Client: How does a binder hold on to a mostly helical surface where small and greasy side chains lie among charged ones? That is the problem posed by this HEPN domain-containing protein from Actinomycetes.

The target is: MDWPRDRWIGYVSGYRKAATLIVDNVAIAGRDQDYLVYPFLMCWRHHIELQLKNLYLLLHRWHRSSAEPQRTHKISLLWHKVRPLLERACPDDDAEIVHVTRILTQLDEFDPSSEHFRYPMLNDGSDTLGTLGRIHLRGFHETMEGVANYLDAVDTGLRVMIDNRDDYERETALWSEG

The starting minibinder, 74 residues long, is: SFGRKVRVMDYNVYIYKLNGYYFLFVELDDGERRFIGASDSDVSEDELRRIIALALERWERGDDRPLVLLRRRR

Predicted starting complex, target first:
């Protein structure tokens, strides 16, 4: 990842903040859902995508294994790569991981390649907006916040565990040299 | 929902168990969750009150480093 950490965190947080502004505005104004549902879903989808890409790298750092940068935009593919690494790092999280899997599978059903959120028509001519118009924005937003908050907690926890391991090994190496 | 939520001193506190450790987050006025510390054992409500009070005092001084309570492995 080329970006400084502060700039990357701002970039990832911006999409979530935008989705929050949209859902709050629709709730207050009572209108414009038809215009705003597409960018709302794209913001959440992109936020989750960026979290998963970052978590994939962090989990490989925890496991001391080689990671290839993930080029896919498919949430299900990203999650499929993250899940086994996470299960190995966090064996207590079985219920949470099953719940996340269900939610992210559902998210992929709306736009498995990110094409639908960029264009109102699919390549086969089907109407993306008709499907999106039936989404309960507040319920979807709360579900996405649950996932995002969990992934953030995992990220924080892994960083603390890595730092703790590094501190222990530095102290152990100093004893071995002395 | 994910993790465990506890209401303490007018704050929502979220507790996530990860690899045998407990990671504590407090929800701020803007809805942002700030990491406040980690423990190698579950935290009672009385301990949460003490941890929140300490975090608030440190934040008043501009010290927002987390309270890491992890025991070193041997």

Consultant: It has to cover nonpolar surface without stranding polar groups away from water. Every structure and outcome here is a computed estimate, not a measurement. Each trial compares one swap with the baseline, the best design so far.

Client: Is binding worse or better with E32R?

Consultant: Neither; it is predicted to be about unchanged. On the binder's fourth strand, neither Glu32 nor its replacement keeps a steady hold on the target. Binder Lys17 gains a salt bridge to target Asp92, without evident benefit.

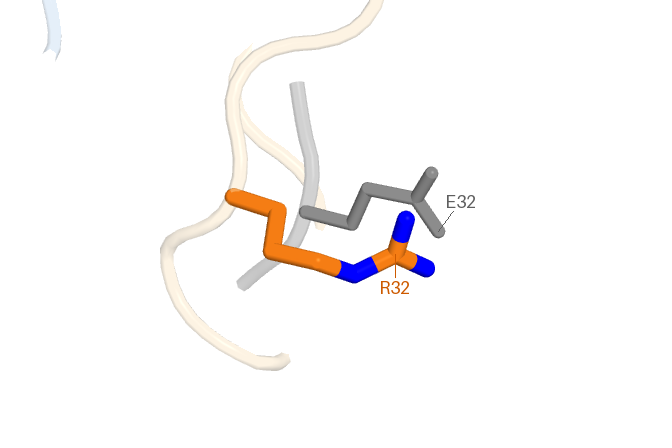
E32R, with the old side chain gray and the new orange; target residues, blue in close-ups, are too distant to appear here. Dashes in these pictures mark polar contacts in a single prediction; the text counts only contacts that most of the models share.

Client: Pick the word for binding with F25I: stronger or weaker?

Consultant: Far weaker, by prediction. Binder Phe25, on the third strand, rests against target Ala153 and Thr156, and with isoleucine no reliable bound arrangement emerges. A branched side chain probably cannot cover these small residues as the broad ring does.

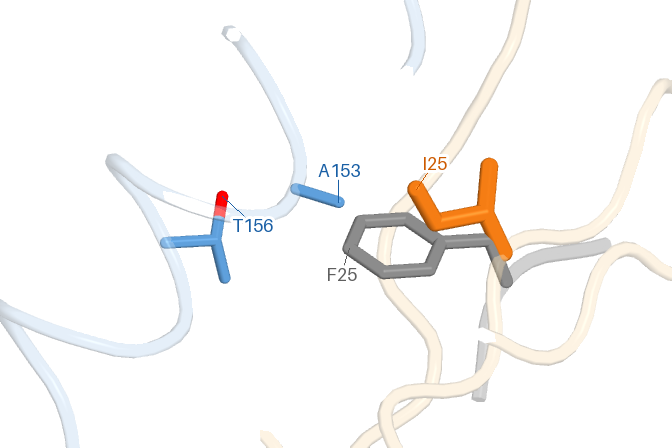
F25I beside target Ala153 and Thr156.

Client: Would the K17R variant lose grip on the target?

Consultant: No, its predicted grip stays about the same. Binder Lys17, on the second strand, only grazes target Asp92 and Asp93. Arginine reaches Asp92 and forms a salt bridge, but the cost of shedding water may offset that attraction.

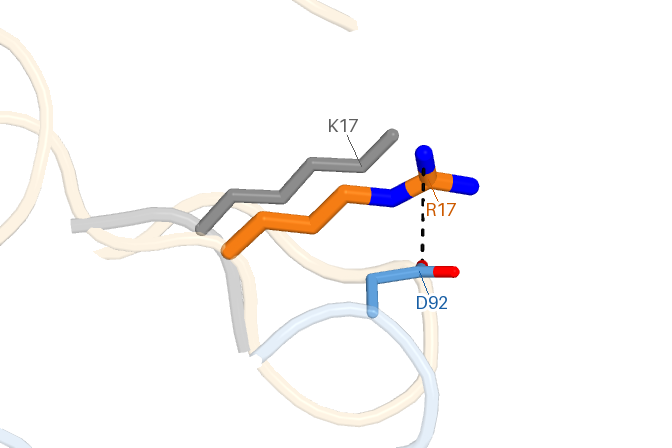
K17R beside target Asp92.

Client: Does R33Q make binding worse or better?

Consultant: Far better in the prediction, so it enters the baseline. Both side chains lie against target Asn149 from the fourth strand. The gains appear elsewhere: binder Phe2 reaches target Ile103, and binder Gly3 and Gly31 make backbone hydrogen bonds to target Glu96 and Arg16, respectively. Perhaps the shorter, neutral glutamine lets the binder settle more closely.

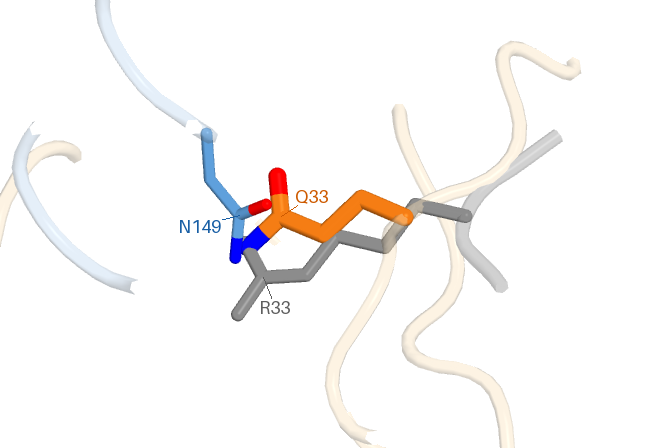
R33Q beside target Asn149.

Client: Stronger or weaker with F2A?

Consultant: Weaker, as modelled. Binder Phe2 reaches from a loop to target Glu96, His99, Val100, Ile103, Gly146, Val147 and Tyr150. Alanine keeps only Glu96, and binder Gly3 loses its backbone hydrogen bond. A new bond from binder Gln33 to target Asp152 apparently cannot make up for vacating that largely nonpolar patch.

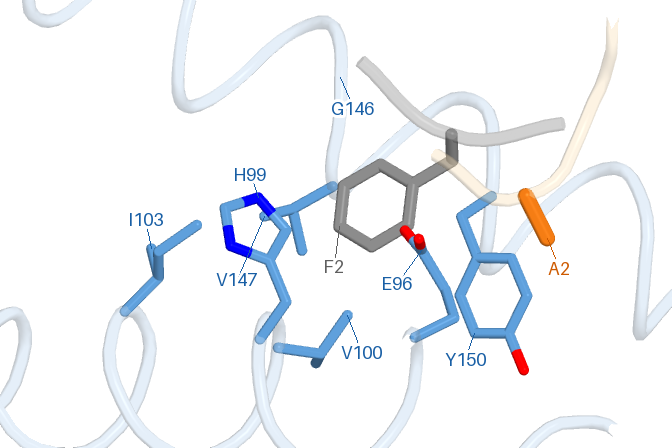
F2A among target residues including Glu96, Val100, Ile103 and Tyr150.

Client: If F23N were made, would the binder lose grip?

Consultant: Yes, its grip is expected to loosen. Binder Phe23, on the third strand, covers target Gly157 and Val160, which asparagine hardly reaches. Glycine leaves room on a helix that a large ring probably fills well. Binder Arg72 picks up target Asp167 without rescuing the design.

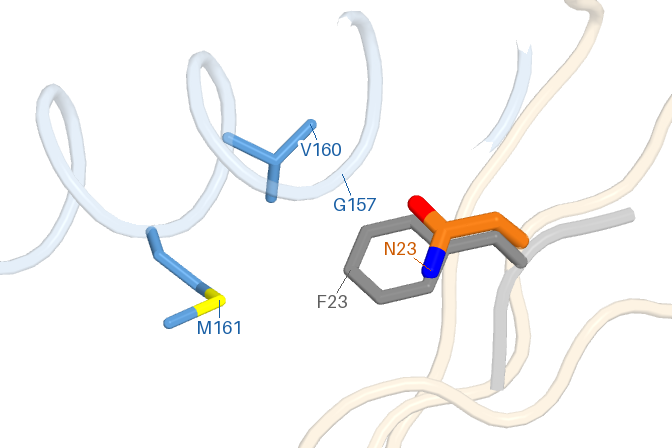
F23N beside target Gly157, Val160 and Met161.

Client: Is binding worse or better with E32Y?

Consultant: Neither; the prediction hardly moves. In the current baseline, binder Glu32 lies against target Arg16 and forms a salt bridge with target Lys17. Tyrosine keeps the former and gives up the latter, suggesting that the bridge is dispensable.

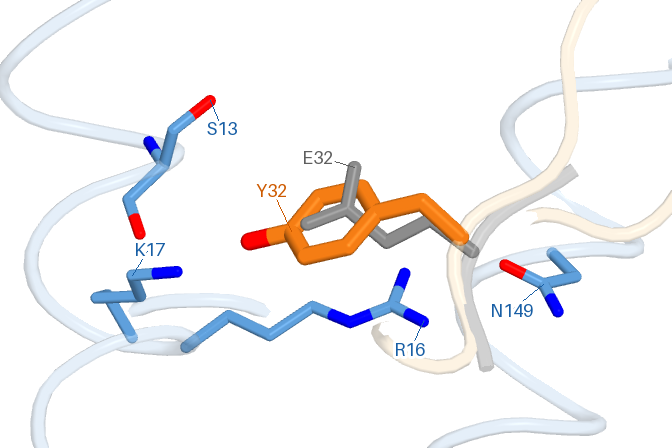
E32Y beside target Ser13, Arg16, Lys17 and Asn149.

Client: Which word fits F35R, stronger or weaker?

Consultant: Far weaker, as computed. Binder Phe35, on the fourth strand, sits on target Thr156 and Val160. With arginine, the binder finds no convincing placement. A charged group likely suits those methyl groups poorly.

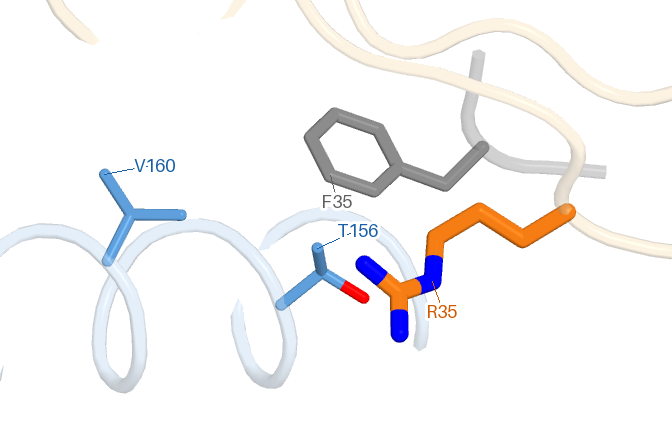
F35R beside target Thr156 and Val160.

Client: Would G31A cost the binder any grip?

Consultant: No, its predicted grip tightens, and the swap joins R33Q in the baseline. This binder loop position keeps its backbone hydrogen bonds to target Arg16 and Asn149, while alanine adds contact with target Glu145. Binder Glu32 loses touch with target Arg16. The added methyl may fill a small gap or steady the loop.

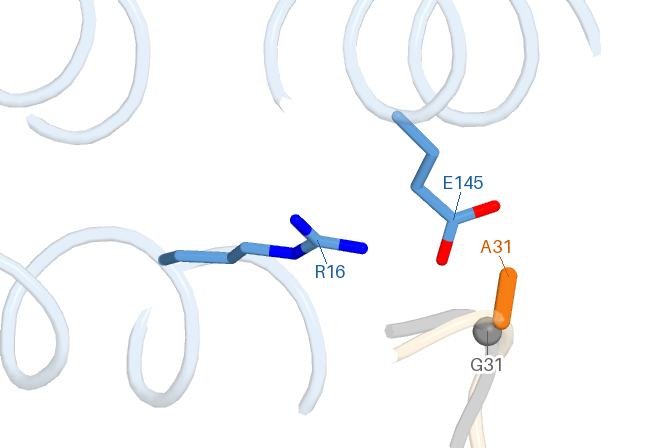
G31A beside target Arg16 and Glu145.

Client: Worse or better with R74I?

Consultant: Worse, the prediction says. At the binder's tail, Arg74 skims target Trp62, whereas isoleucine skims target Arg165 and Tyr168. Binder Leu70 gains contact with target Val160, and binder Arg72 a salt bridge with target Glu171. These contacts do not explain the decline.

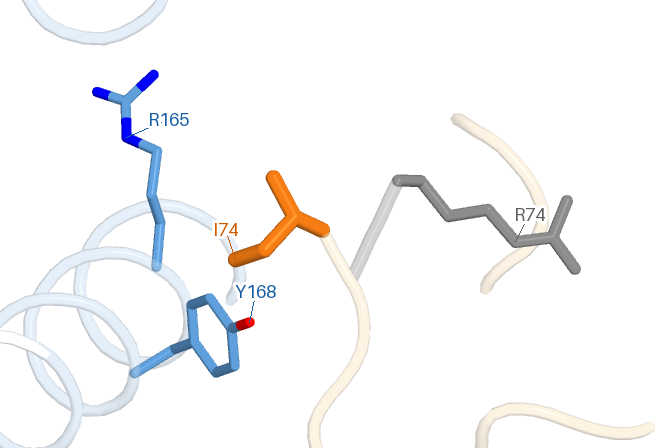
R74I beside target Arg165 and Tyr168.

Client: Is binding stronger or weaker with L18M?

Consultant: Neither; it is modelled as about equal. Binder Leu18, on the second strand, meets target Cys90 and Val154, and methionine adds target Ala153. Binder Arg72 gains a salt bridge to target Glu171, while binder Gly3 loses its bond to target Glu96. Either greasy side chain seems adequate.

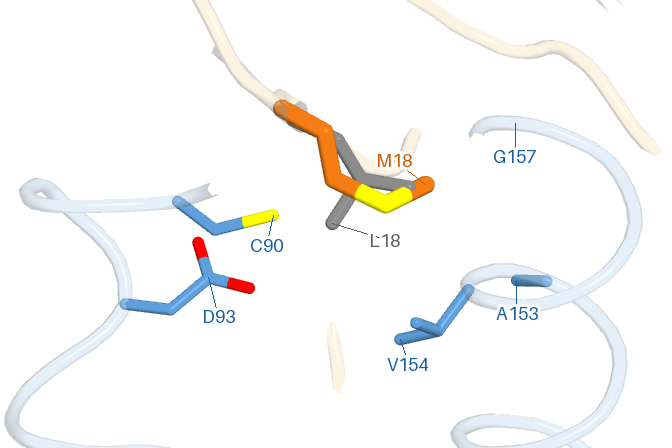
L18M among target residues including Cys90, Ala153 and Val154.

Client: Would the grip loosen with R72N?

Consultant: No, it is expected to stay much the same. In this binder loop, arginine and asparagine alike only brush target Asn164, so there is probably little to lose.

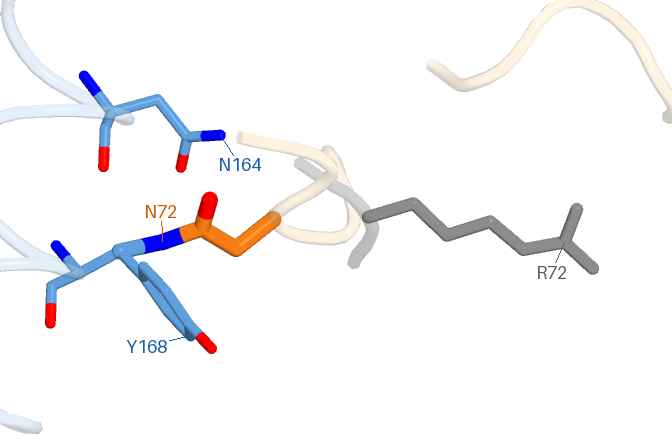
R72N beside target Asn164 and Tyr168.

Client: Does D30R leave binding worse or better?

Consultant: Neither, by prediction. Binder Asp30 sits in a loop against target Thr20, near the like charge of target Asp24. Arginine trades that arrangement for a salt bridge with Asp24. The pairing looks favorable, and the contacts leave unclear why it brings no gain.

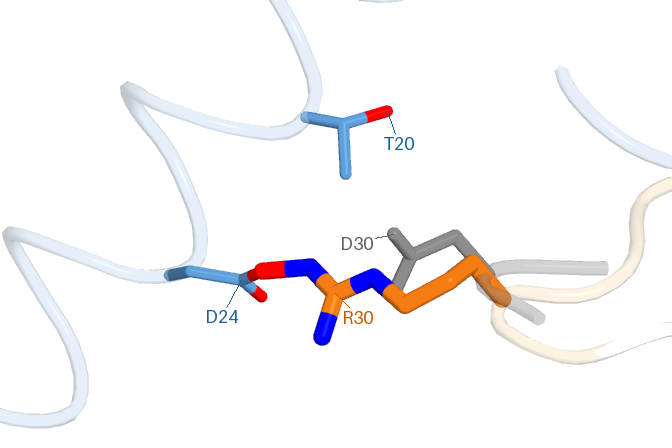
D30R beside target Thr20 and Asp24.

Client: And N19I: stronger or weaker?

Consultant: About equal, as computed. Binder Asn19, in a loop, touches target Met161, while isoleucine touches target Leu158 instead. One nonpolar neighbor seems to substitute for another.

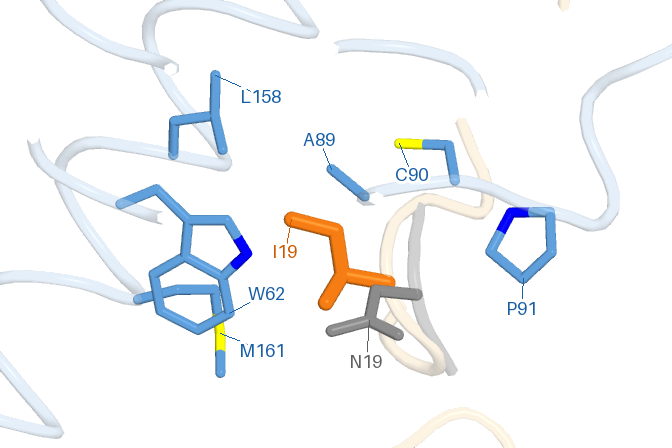
N19I among target residues including Trp62, Leu158 and Met161.

Client: If F35N were made, would it lose grip?

Consultant: Yes, its predicted grip loosens greatly. Asparagine keeps the ring's contact with target Thr156 but loses target Val160. Binder Ala31 also parts from target Glu145, and binder Gln33 loses its hydrogen bond to the backbone of target Asn149. Together with F35R, this suggests a need for nonpolar bulk, since a neutral polar replacement also fares badly.

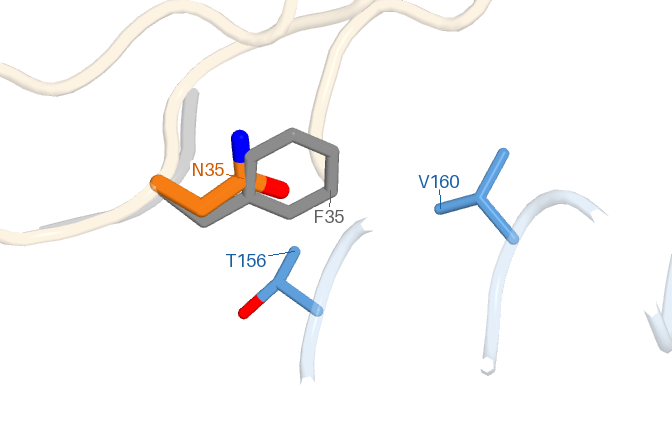
F35N beside target Thr156 and Val160.

Client: Is binding worse or better with F25A?

Consultant: Far worse, as predicted. Removing the ring that covers target Ala153 and Thr156 leaves no trustworthy placement for the binder. Since isoleucine also fares badly, being nonpolar seems insufficient here; the ring's size and flatness probably matter.

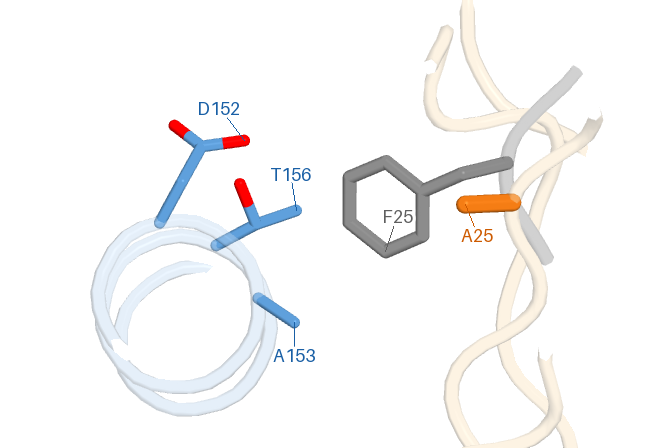
F25A, laid onto the earlier design's pose, beside target Asp152, Ala153 and Thr156.

Client: Which design comes out best overall?

Consultant: The one carrying R33Q and G31A. It is predicted to bind far better than the start, with a confidently modelled interface.

Its sequence is: SFGRKVRVMDYNVYIYKLNGYYFLFVELDDAEQRFIGASDSDVSEDELRRIIALALERWERGDDRPLVLLRRRR

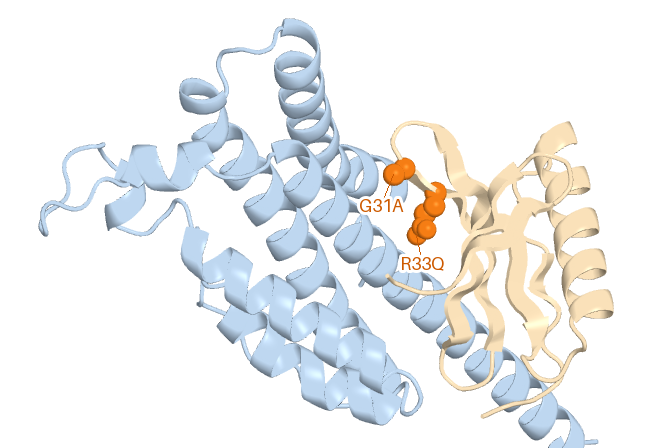
The whole final complex, target pale blue and binder pale orange, with the R33Q and G31A side chains as orange spheres.

Client: So what does this target want from a binder?

Consultant: The predictions favor aromatic rings at binder positions 23, 25 and 35, covering the target helix at Ala153, Thr156, Gly157 and Val160, and another at binder position 2 against the patch around target Val100 and Tyr150. Alongside these, they favor the binder's neutral Gln33, hydrogen bonding to target Asn149 and Asp152, and its small Ala31 against target Glu145. Binder position 18 accepts leucine or methionine.

They argue against replacing the rings with smaller or polar side chains, above all at binder positions 25 and 35, and against isoleucine at binder position 74. Extra salt bridges from binder positions 17 and 30 bring no clear predicted gain.